# Nanobody design against an actinomycete alpha-1,6-glucosidase domain-containing protein

Target, an alpha-1,6-glucosidase domain-containing protein from Actinomycetes (possibly a single domain of it): MDAARARYGELLRIRASSPAFALGTLEEVQRRLSFPDSAEGVITMHVDTEGLDPRWRSVTVVFNATPAEHTQAMPSPAGREVALHPVQAGSADPVVRTASADRATGTLTVPARTVAVFVGV

Starting nanobody, numbered sequentially along the chain: QVQLAESGGGLVQPGGSLRLSCSASGGSVRILEMGWYRQAPGKQRELVASIIIVLNDRTNYADSVKGRFTISRDNVEKRVYLEMNNLKPEDTAVYYCNALTPEGDYWGQGTQVTVSS

Predicted complex (target, then binder):
């Protein structure tokens, strides 16, 4: 199985596992969903999942479409601790496993041409 | 396929202690995270504690149990424990073991914990 197929399978499992990716009303979207400022070729999507997801307090997805590693400022400090989603921390693709959150610097690091999912506790 | 078996639930007085155990068997699938969830009657299932094995055993706790409960695993990594101390009536619930794998979540059948005088 090649790395691209494994990445898609992992992302699909993450999407299926959380109500963050299926907000049902405009009110919930307006309350929970935001798109923090990002560089050209990068999209950062943040979802406040307090009271919605039994596992996580927030979910942040960084879509890095650029050919270089990207460093993204963490969304609002309302989250306590942030980590790479466990499915990706155990990814079959070693490049995906290098995505990281650094609380000391307040940054998320995402490899070139990689979608990384981070979770708040 | 992963099969989870919980044990250690029961009836205990307020202020008492219990130790829950969960073993995982079957399959050769890598386990990424293990944890304990609970569900009281009329309430939604909630996280109690988890240990993220692939993140160097990083632990997470619900605010309501911090300082009272401790999650751990043995060196075999397919068994997890929940030490529950200073138990309160609001800790009464069915406690479920959970294992996250690359193929998805697996759940145990649950063990009842009742804190009552």
């Amino acid at each position: 199985m090649d790395a691209a197929r494994a990445r898609y399978g992992e992302l699909l499992r993450i999407r299926a596992s959380s109500p963050a990716f299926a907000l049902g009303t405009l009110e919930e979207v307006q309350r929970r969903l935001s798109f923090p400022d990002s560089a050209e070729g990068v999209i950062t999507m943040h979802v406040d999942t307090e009271g919605l997801d039994p596992r996580w307090r927030s979910v942040t997805v960084v879509f890095n479409a650029t050919p270089a590693e990207h460093t993204q400022a963490m969304p609002s400090p309302a989250g306590r601790e942030v980590a790479l989603h466990p499915v990706q921390a155990g990814s079959a693709d070693p490049v995906v496993r290098t995505a990281s959150a650094d609380r000391a610097t307040g940054t998320l690091t995402v490899p070139a041409r990689t979608v990384a999912v981070f979770v708040g506790v | 396929q992963v099969q989870l078996a919980e044990s250690g639930g029961g009836l205990v007085q307020p202020g008492g202690s219990l130790r829950l155990s969960c073993s995982a068997s079957g399959g050769s699938v890598r386990i990424l995270e293990m944890g304990w969830y609970r569900q009281a009657p009329g309430k939604q299932r909630e996280l109690v504690a988890s240990i993220i094995i692939v993140l160097n055993d990083r632990t997470n706790y619900a605010d309501s149990v911090k300082g009272r409960f401790t999650i751990s695993r043995d060196n075999v990594e397919k068994r997890v424990y929940l030490e529950m101390n200073n138990l309160k009536p609001e800790d009464t619930a069915v406690y479920y073991c959970n294992a996250l794998t690359p193929e998805g979540d697996y759940w145990g059948q649950g063990t009842q914990v009742t804190v009552s005088s």

All structures and binding changes described here are computed predictions, not measurements.

## Trial 1: Val54Ala

In the starting design, our first template, Val54 of CDR2 rests against the target's helical residues Pro86, Ala89 and Gly90. For Val54Ala, predicted binding to the target is lower.

The variant has no reliably modelled binding position. Alanine lacks valine's two methyl branches and probably covers too little of this nonpolar patch. The template keeps Val54.

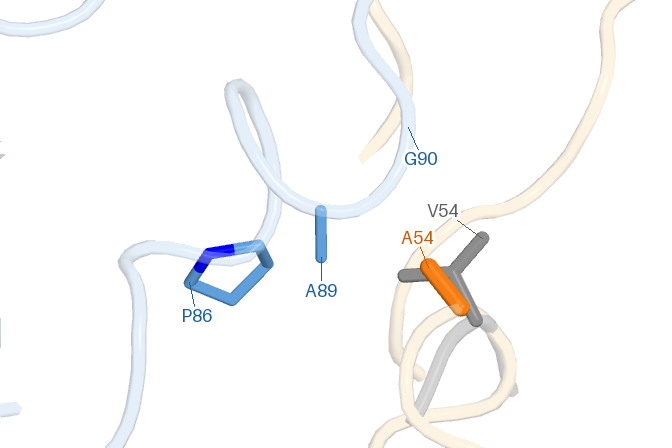
Val54Ala beside target Pro86, Ala89 and Gly90, with the old side chain in gray, the new one in orange and target residues in blue. The close-ups each come from a single predicted structure, whose polar contacts are dashed; the text counts only contacts that most of the models share.

## Trial 2: Glu33Tyr

Glu33, in CDR1, only grazes the target's Arg55, Trp56 and Pro86. Predicted binding by the Glu33Tyr variant far surpasses that of the template.

Tyr33 packs against all three residues. The nanobody's Leu32 also gains contact with Pro86, although its framework Tyr37 loses a hydrogen bond to Arg55. A broad aromatic ring likely suits the tryptophan and proline surfaces better than a carboxylate, which is costly to bury. This variant becomes the template.

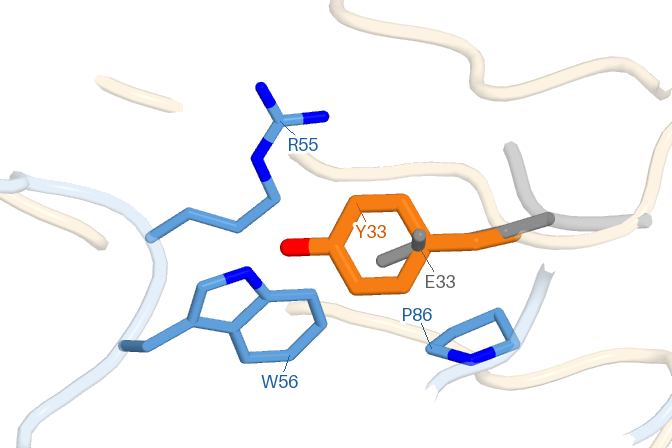
Glu33Tyr with target Arg55, Trp56 and Pro86.

## Trial 3: Asp105Glu

Asp105, in CDR3, forms a salt bridge with the target's Arg55. The computed verdict on Asp105Glu is that it is detrimental.

Glu105 makes the same salt bridge, so the contacts do not explain the loss. The longer side chain may give up more freedom to hold that position. Asp105 stays.

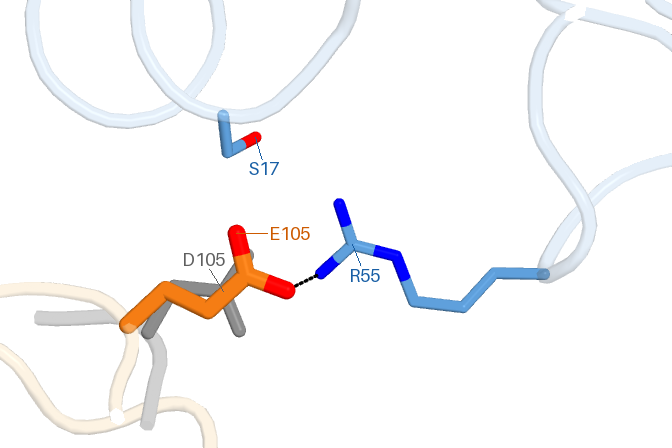
Asp105Glu with target Ser17 and Arg55.

## Trial 4: Leu100Glu and Glu103Phe

In CDR3, Leu100 lies against the target's Arg55 and Pro86, while Glu103 just brushes its Arg13. The predicted affinity conferred by Leu100Glu with Glu103Phe trails far behind that of the template.

The nanobody can no longer be placed with confidence. A charge in place of leucine's nonpolar packing is a plausible cause, but the phenylalanine could also contribute. Neither change is kept.

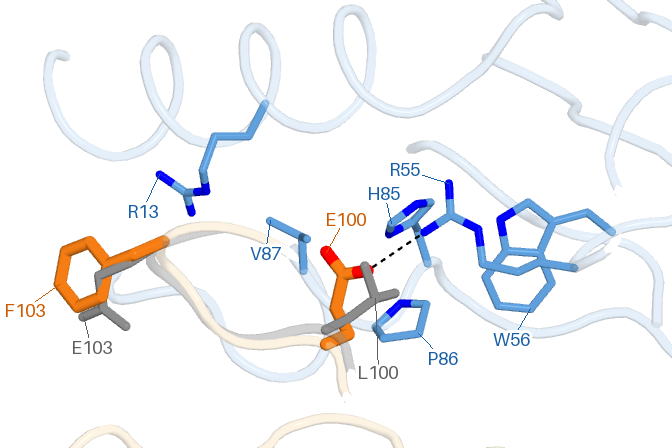
Leu100Glu and Glu103Phe with target Arg13, Arg55, Trp56, His85, Pro86 and Val87.

## Trial 5: Gly104Val

Gly104, in CDR3, makes only marginal contact with the target's Arg13. The Gly104Val variant shows much better predicted binding.

The backbones of Val104 and Glu103 now hydrogen-bond to Arg13, and Asp105 adds a salt bridge to it. In CDR2, Val54 picks up contact with target Gly90. Since the new bond at position 104 uses the main chain, the gain probably comes from replacing flexible glycine and settling the loop around the arginine. Val104 joins the template.

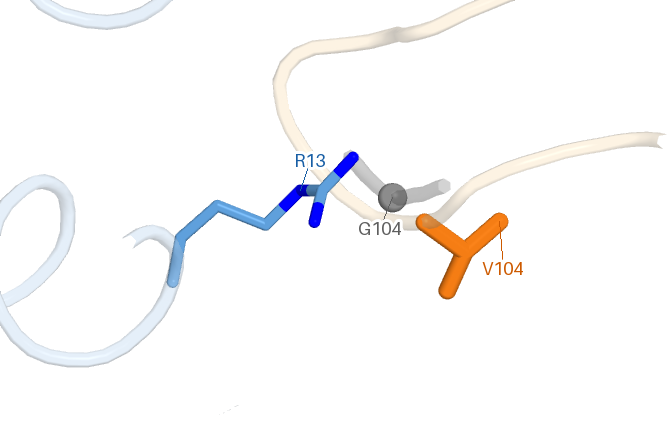
Gly104Val with target Arg13.

## Trial 6: Asn98Leu and Leu100Met

Both CDR3 positions face the target's Arg55, which Asn98 hardly reaches and Leu100 packs against. With Asn98Leu and Leu100Met, the modelled grip on the target tightens.

Leu98 now packs against Arg55, and Met100 spans Arg55, Trp56 and Pro86, while the nanobody's Tyr33 gives up its Arg55 contact. Arginine's hydrocarbon stem offers a surface for nonpolar packing, and flexible methionine may fill the neighbouring space more fully. Their separate contributions are unknown, and both changes enter the template.

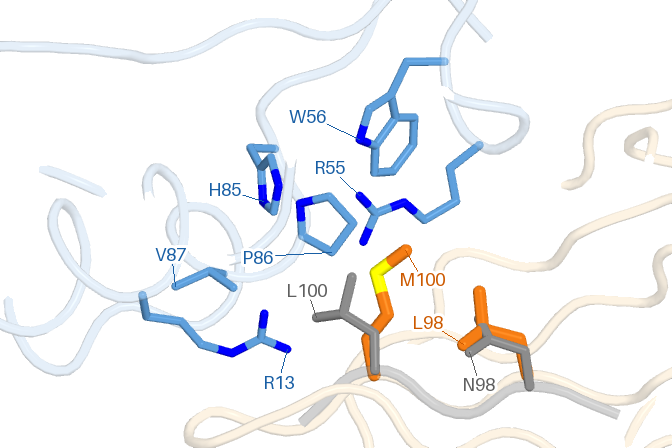
Asn98Leu and Leu100Met with target Arg13, Arg55, Trp56, His85, Pro86 and Val87.

## Trial 7: Asp105Tyr

The template's Asp105 forms salt bridges with two target arginines, Arg13 and Arg55. For Asp105Tyr, predicted binding is far lower.

No dependable arrangement of the complex emerges. Tyrosine is uncharged and bulky, so it cannot make either salt bridge and may also crowd the site. The template retains Asp105.

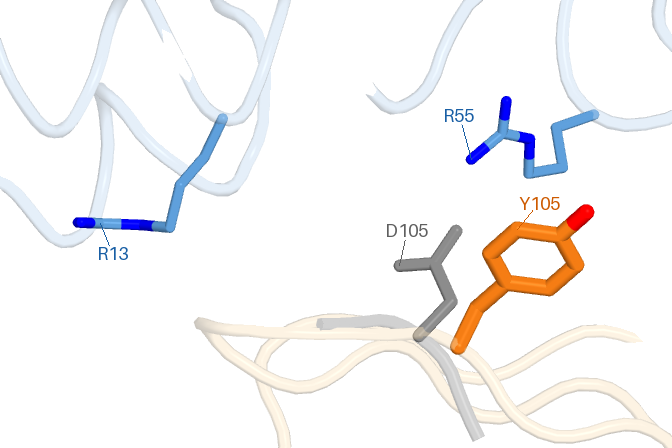
Asp105Tyr with target Arg13 and Arg55.

## Trial 8: Tyr33Gln and Asp105Glu

Tyr33 sits against the target's Trp56 and Pro86, and Asp105 pairs with its Arg13 and Arg55. Predicted binding by the Tyr33Gln and Asp105Glu variant falls well short of the template's.

Gln33 scarcely touches Trp56 and Pro86. Glu105 packs and pairs with Arg55 but makes no bridge to Arg13, and the nanobody's Met100 loses contact with Arg55. Both changes may cost something: glutamine lacks the ring's packing surface, and Asp105Glu alone is unfavorable on the earlier template of trial 3. Both are discarded.

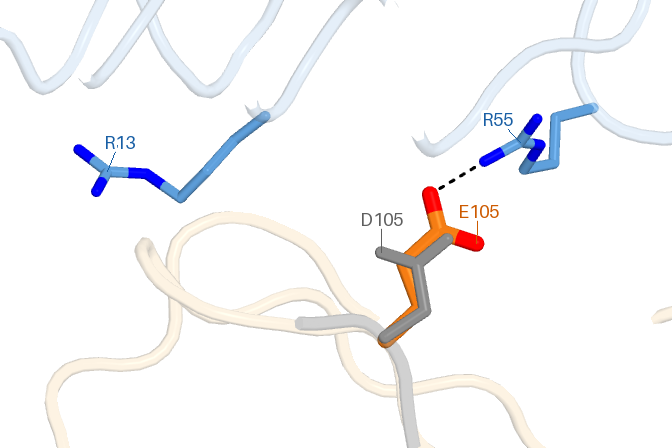
Asp105Glu with target Arg13 and Arg55.

## Trial 9: Glu103Arg

Glu103 hydrogen-bonds to the target's Arg13 through its backbone. In the prediction, Glu103Arg proves inconsequential.

Arg103 keeps that bond. Tolerance of a charge reversal next to a target arginine suggests that this side chain's charge contributes little. The template stays as it is.

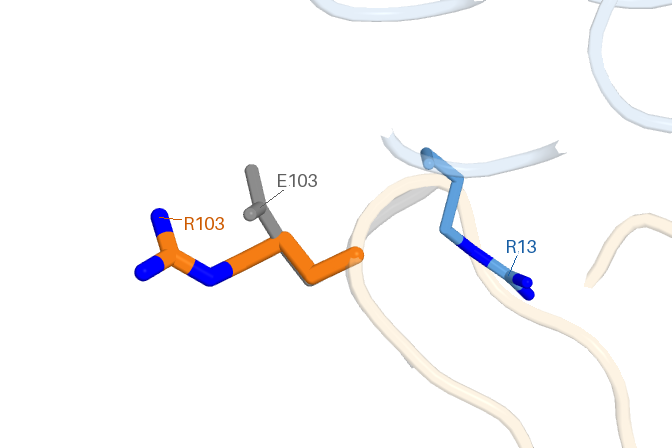
Glu103Arg with target Arg13.

## Trial 10: Val104Arg

Val104 also engages the target's Arg13 with a main-chain hydrogen bond. The predicted affinity conferred by Val104Arg roughly equals that of the template.

The bond persists with Arg104. A long, charged residue serves about as well as a short, nonpolar one, which supports the idea that the gain in trial 5 comes from removing glycine. Val104 remains.

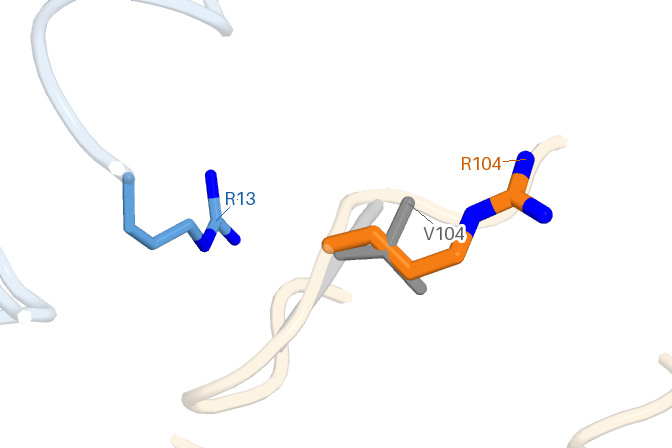
Val104Arg with target Arg13.

## Trial 11: Tyr33Ile and Val54Thr

Tyr33 contacts the target's Trp56 and Pro86, and Val54 covers its Pro86, Ala89 and Gly90. The variant with Tyr33Ile and Val54Thr shows much poorer predicted binding.

Its placement on the target is uncertain. Isoleucine lacks tyrosine's reach and flat face, while threonine keeps valine's shape but brings a hydroxyl to a nonpolar patch. Either could be responsible, and neither is carried forward.

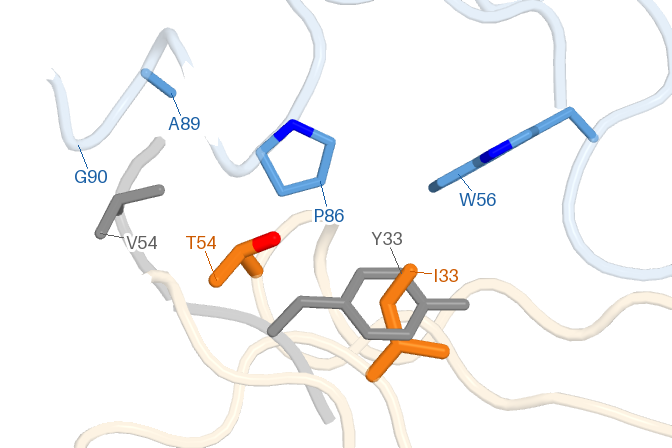
Tyr33Ile and Val54Thr with target Trp56, Pro86, Ala89 and Gly90.

## Trial 12: Thr101Gln and Glu103Asp

The CDR3 residues Thr101 and Glu103 each make a backbone hydrogen bond to the target's Arg13. With Thr101Gln and Glu103Asp, the modelled grip on the target loosens.

Both bonds survive, leaving no clear explanation in the contacts. The new side chains may favor a different loop shape, but the effect cannot be assigned to either one. The template is unchanged.

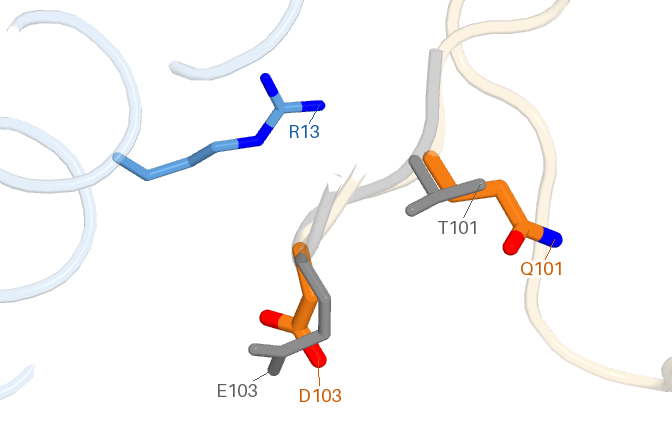
Thr101Gln and Glu103Asp with target Arg13.

## Trial 13: Tyr33Phe and Val54Leu

Tyr33 and Val54 both touch the target's Pro86, with Tyr33 also meeting Trp56 and Val54 meeting Ala89 and Gly90. For Tyr33Phe with Val54Leu, predicted binding is sharply lower.

Although both changes are conservative, the complex cannot be modelled with confidence. Leucine may be too long for the space beside the helix, or tyrosine's hydroxyl may matter, and this pair cannot distinguish the two explanations. Tyr33 and Val54 stay.

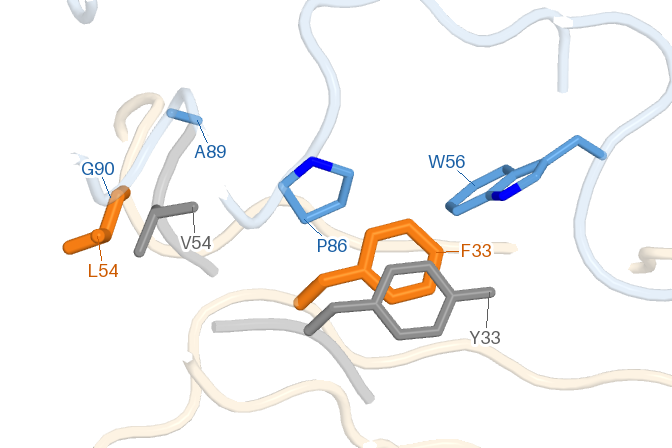
Tyr33Phe and Val54Leu with target Trp56, Pro86, Ala89 and Gly90.

## Trial 14: Ile52Tyr and Val54Met

In CDR2, Ile52 leans on the target's Pro86, and Val54 on Pro86, Ala89 and Gly90. Predicted binding by the Ile52Tyr and Val54Met variant lags far behind that of the template.

Tyr52 packs against Ala83 and Pro86, while Met54 keeps Ala89 and Gly90 but loses Pro86. The nanobody's Arg58 also loses its hydrogen bond to the backbone of target Val82. Together, the larger side chains probably push CDR2 out of its close fit. Neither is adopted.

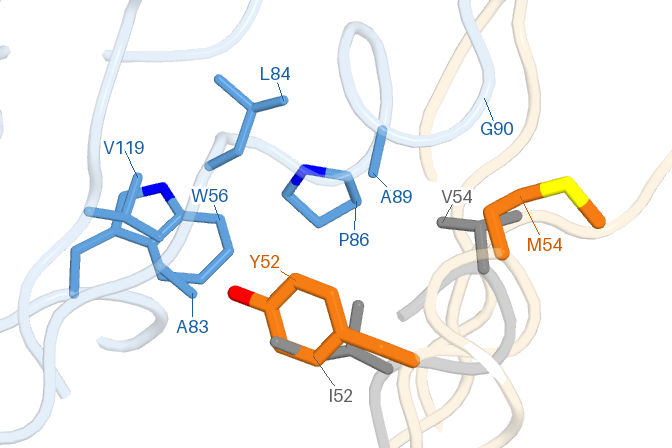
Ile52Tyr and Val54Met with target Trp56, Ala83, Leu84, Pro86, Ala89, Gly90 and Val119.

## Trial 15: Val54Leu and Leu55Met

Val54 lies across the target's Pro86, Ala89 and Gly90, and its CDR2 neighbour Leu55 touches Ala89. The computed effect of Val54Leu with Leu55Met is strongly detrimental.

The prediction gives no trustworthy binding position. Val54Leu is shared with trial 13, which makes a poor leucine fit the simplest explanation, although it is not tested alone. The template keeps both original residues.

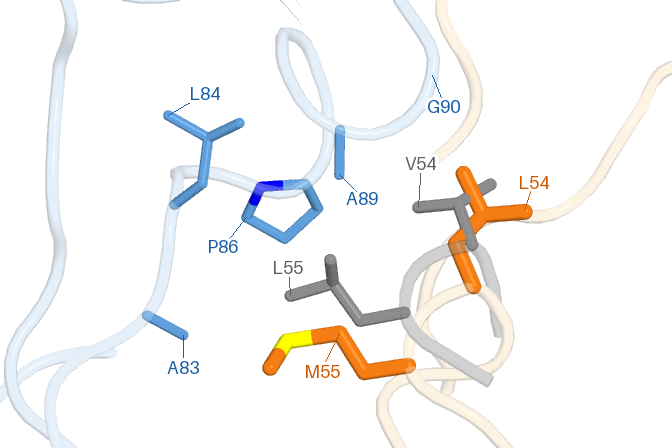
Val54Leu and Leu55Met with target Ala83, Leu84, Pro86, Ala89 and Gly90.

## Trial 16: Val104Met

Val104 holds the target's Arg13 by a backbone hydrogen bond. The predicted affinity conferred by Val104Met is about level with the template's.

Met104 preserves the bond. Valine, arginine and methionine behave alike here, again suggesting that the main chain does the work. The template keeps Val104.

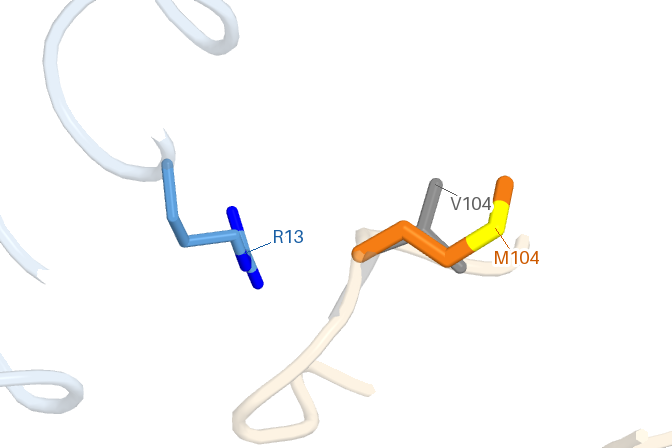
Val104Met with target Arg13.

## The final design and what the target favors

The best design is the template from trial 6, carrying Glu33Tyr, Asn98Leu, Leu100Met and Gly104Val. Its interface is confidently modelled, and it is predicted to bind far better than the starting nanobody.

Final sequence: QVQLAESGGGLVQPGGSLRLSCSASGGSVRILYMGWYRQAPGKQRELVASIIIVLNDRTNYADSVKGRFTISRDNVEKRVYLEMNNLKPEDTAVYYCLAMTPEVDYWGQGTQVTVSS

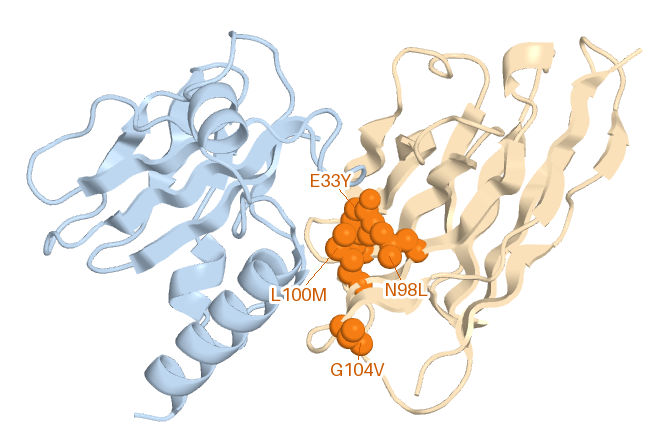
The final complex, with the target in pale blue, the nanobody in pale orange and side chains that differ from the start as orange spheres.

The predictions favor broad nonpolar packing over the target's Arg55, Trp56 and Pro86, supplied by Tyr33 and the Leu98 and Met100 pair. Variants that replace Tyr33 or put glutamate at 100 fare badly, though each also carries a second change.

Against the target's helix at Pro86, Ala89 and Gly90, they favor compact, branched valine at nanobody position 54, flanked by Ile52 and Leu55. Alanine is worse by itself, and threonine, leucine and methionine all appear in unfavorable pairs. Nearby, the nanobody's Arg30 bonds to the backbone of target Gly90, and Arg58 to Glu81 and the backbone of Val82, although neither arginine is varied here.

At the target's Arg13, the predictions favor hydrogen bonds from the backbone of CDR3 residues 101 to 104, with a short acidic side chain, Asp105, bridging Arg13 and Arg55. Position 103 accepts glutamate or arginine, and 104 accepts valine, arginine or methionine. The choices to avoid in this loop are glycine at 104, glutamate or tyrosine at 105, and the combination of Gln101 with Asp103.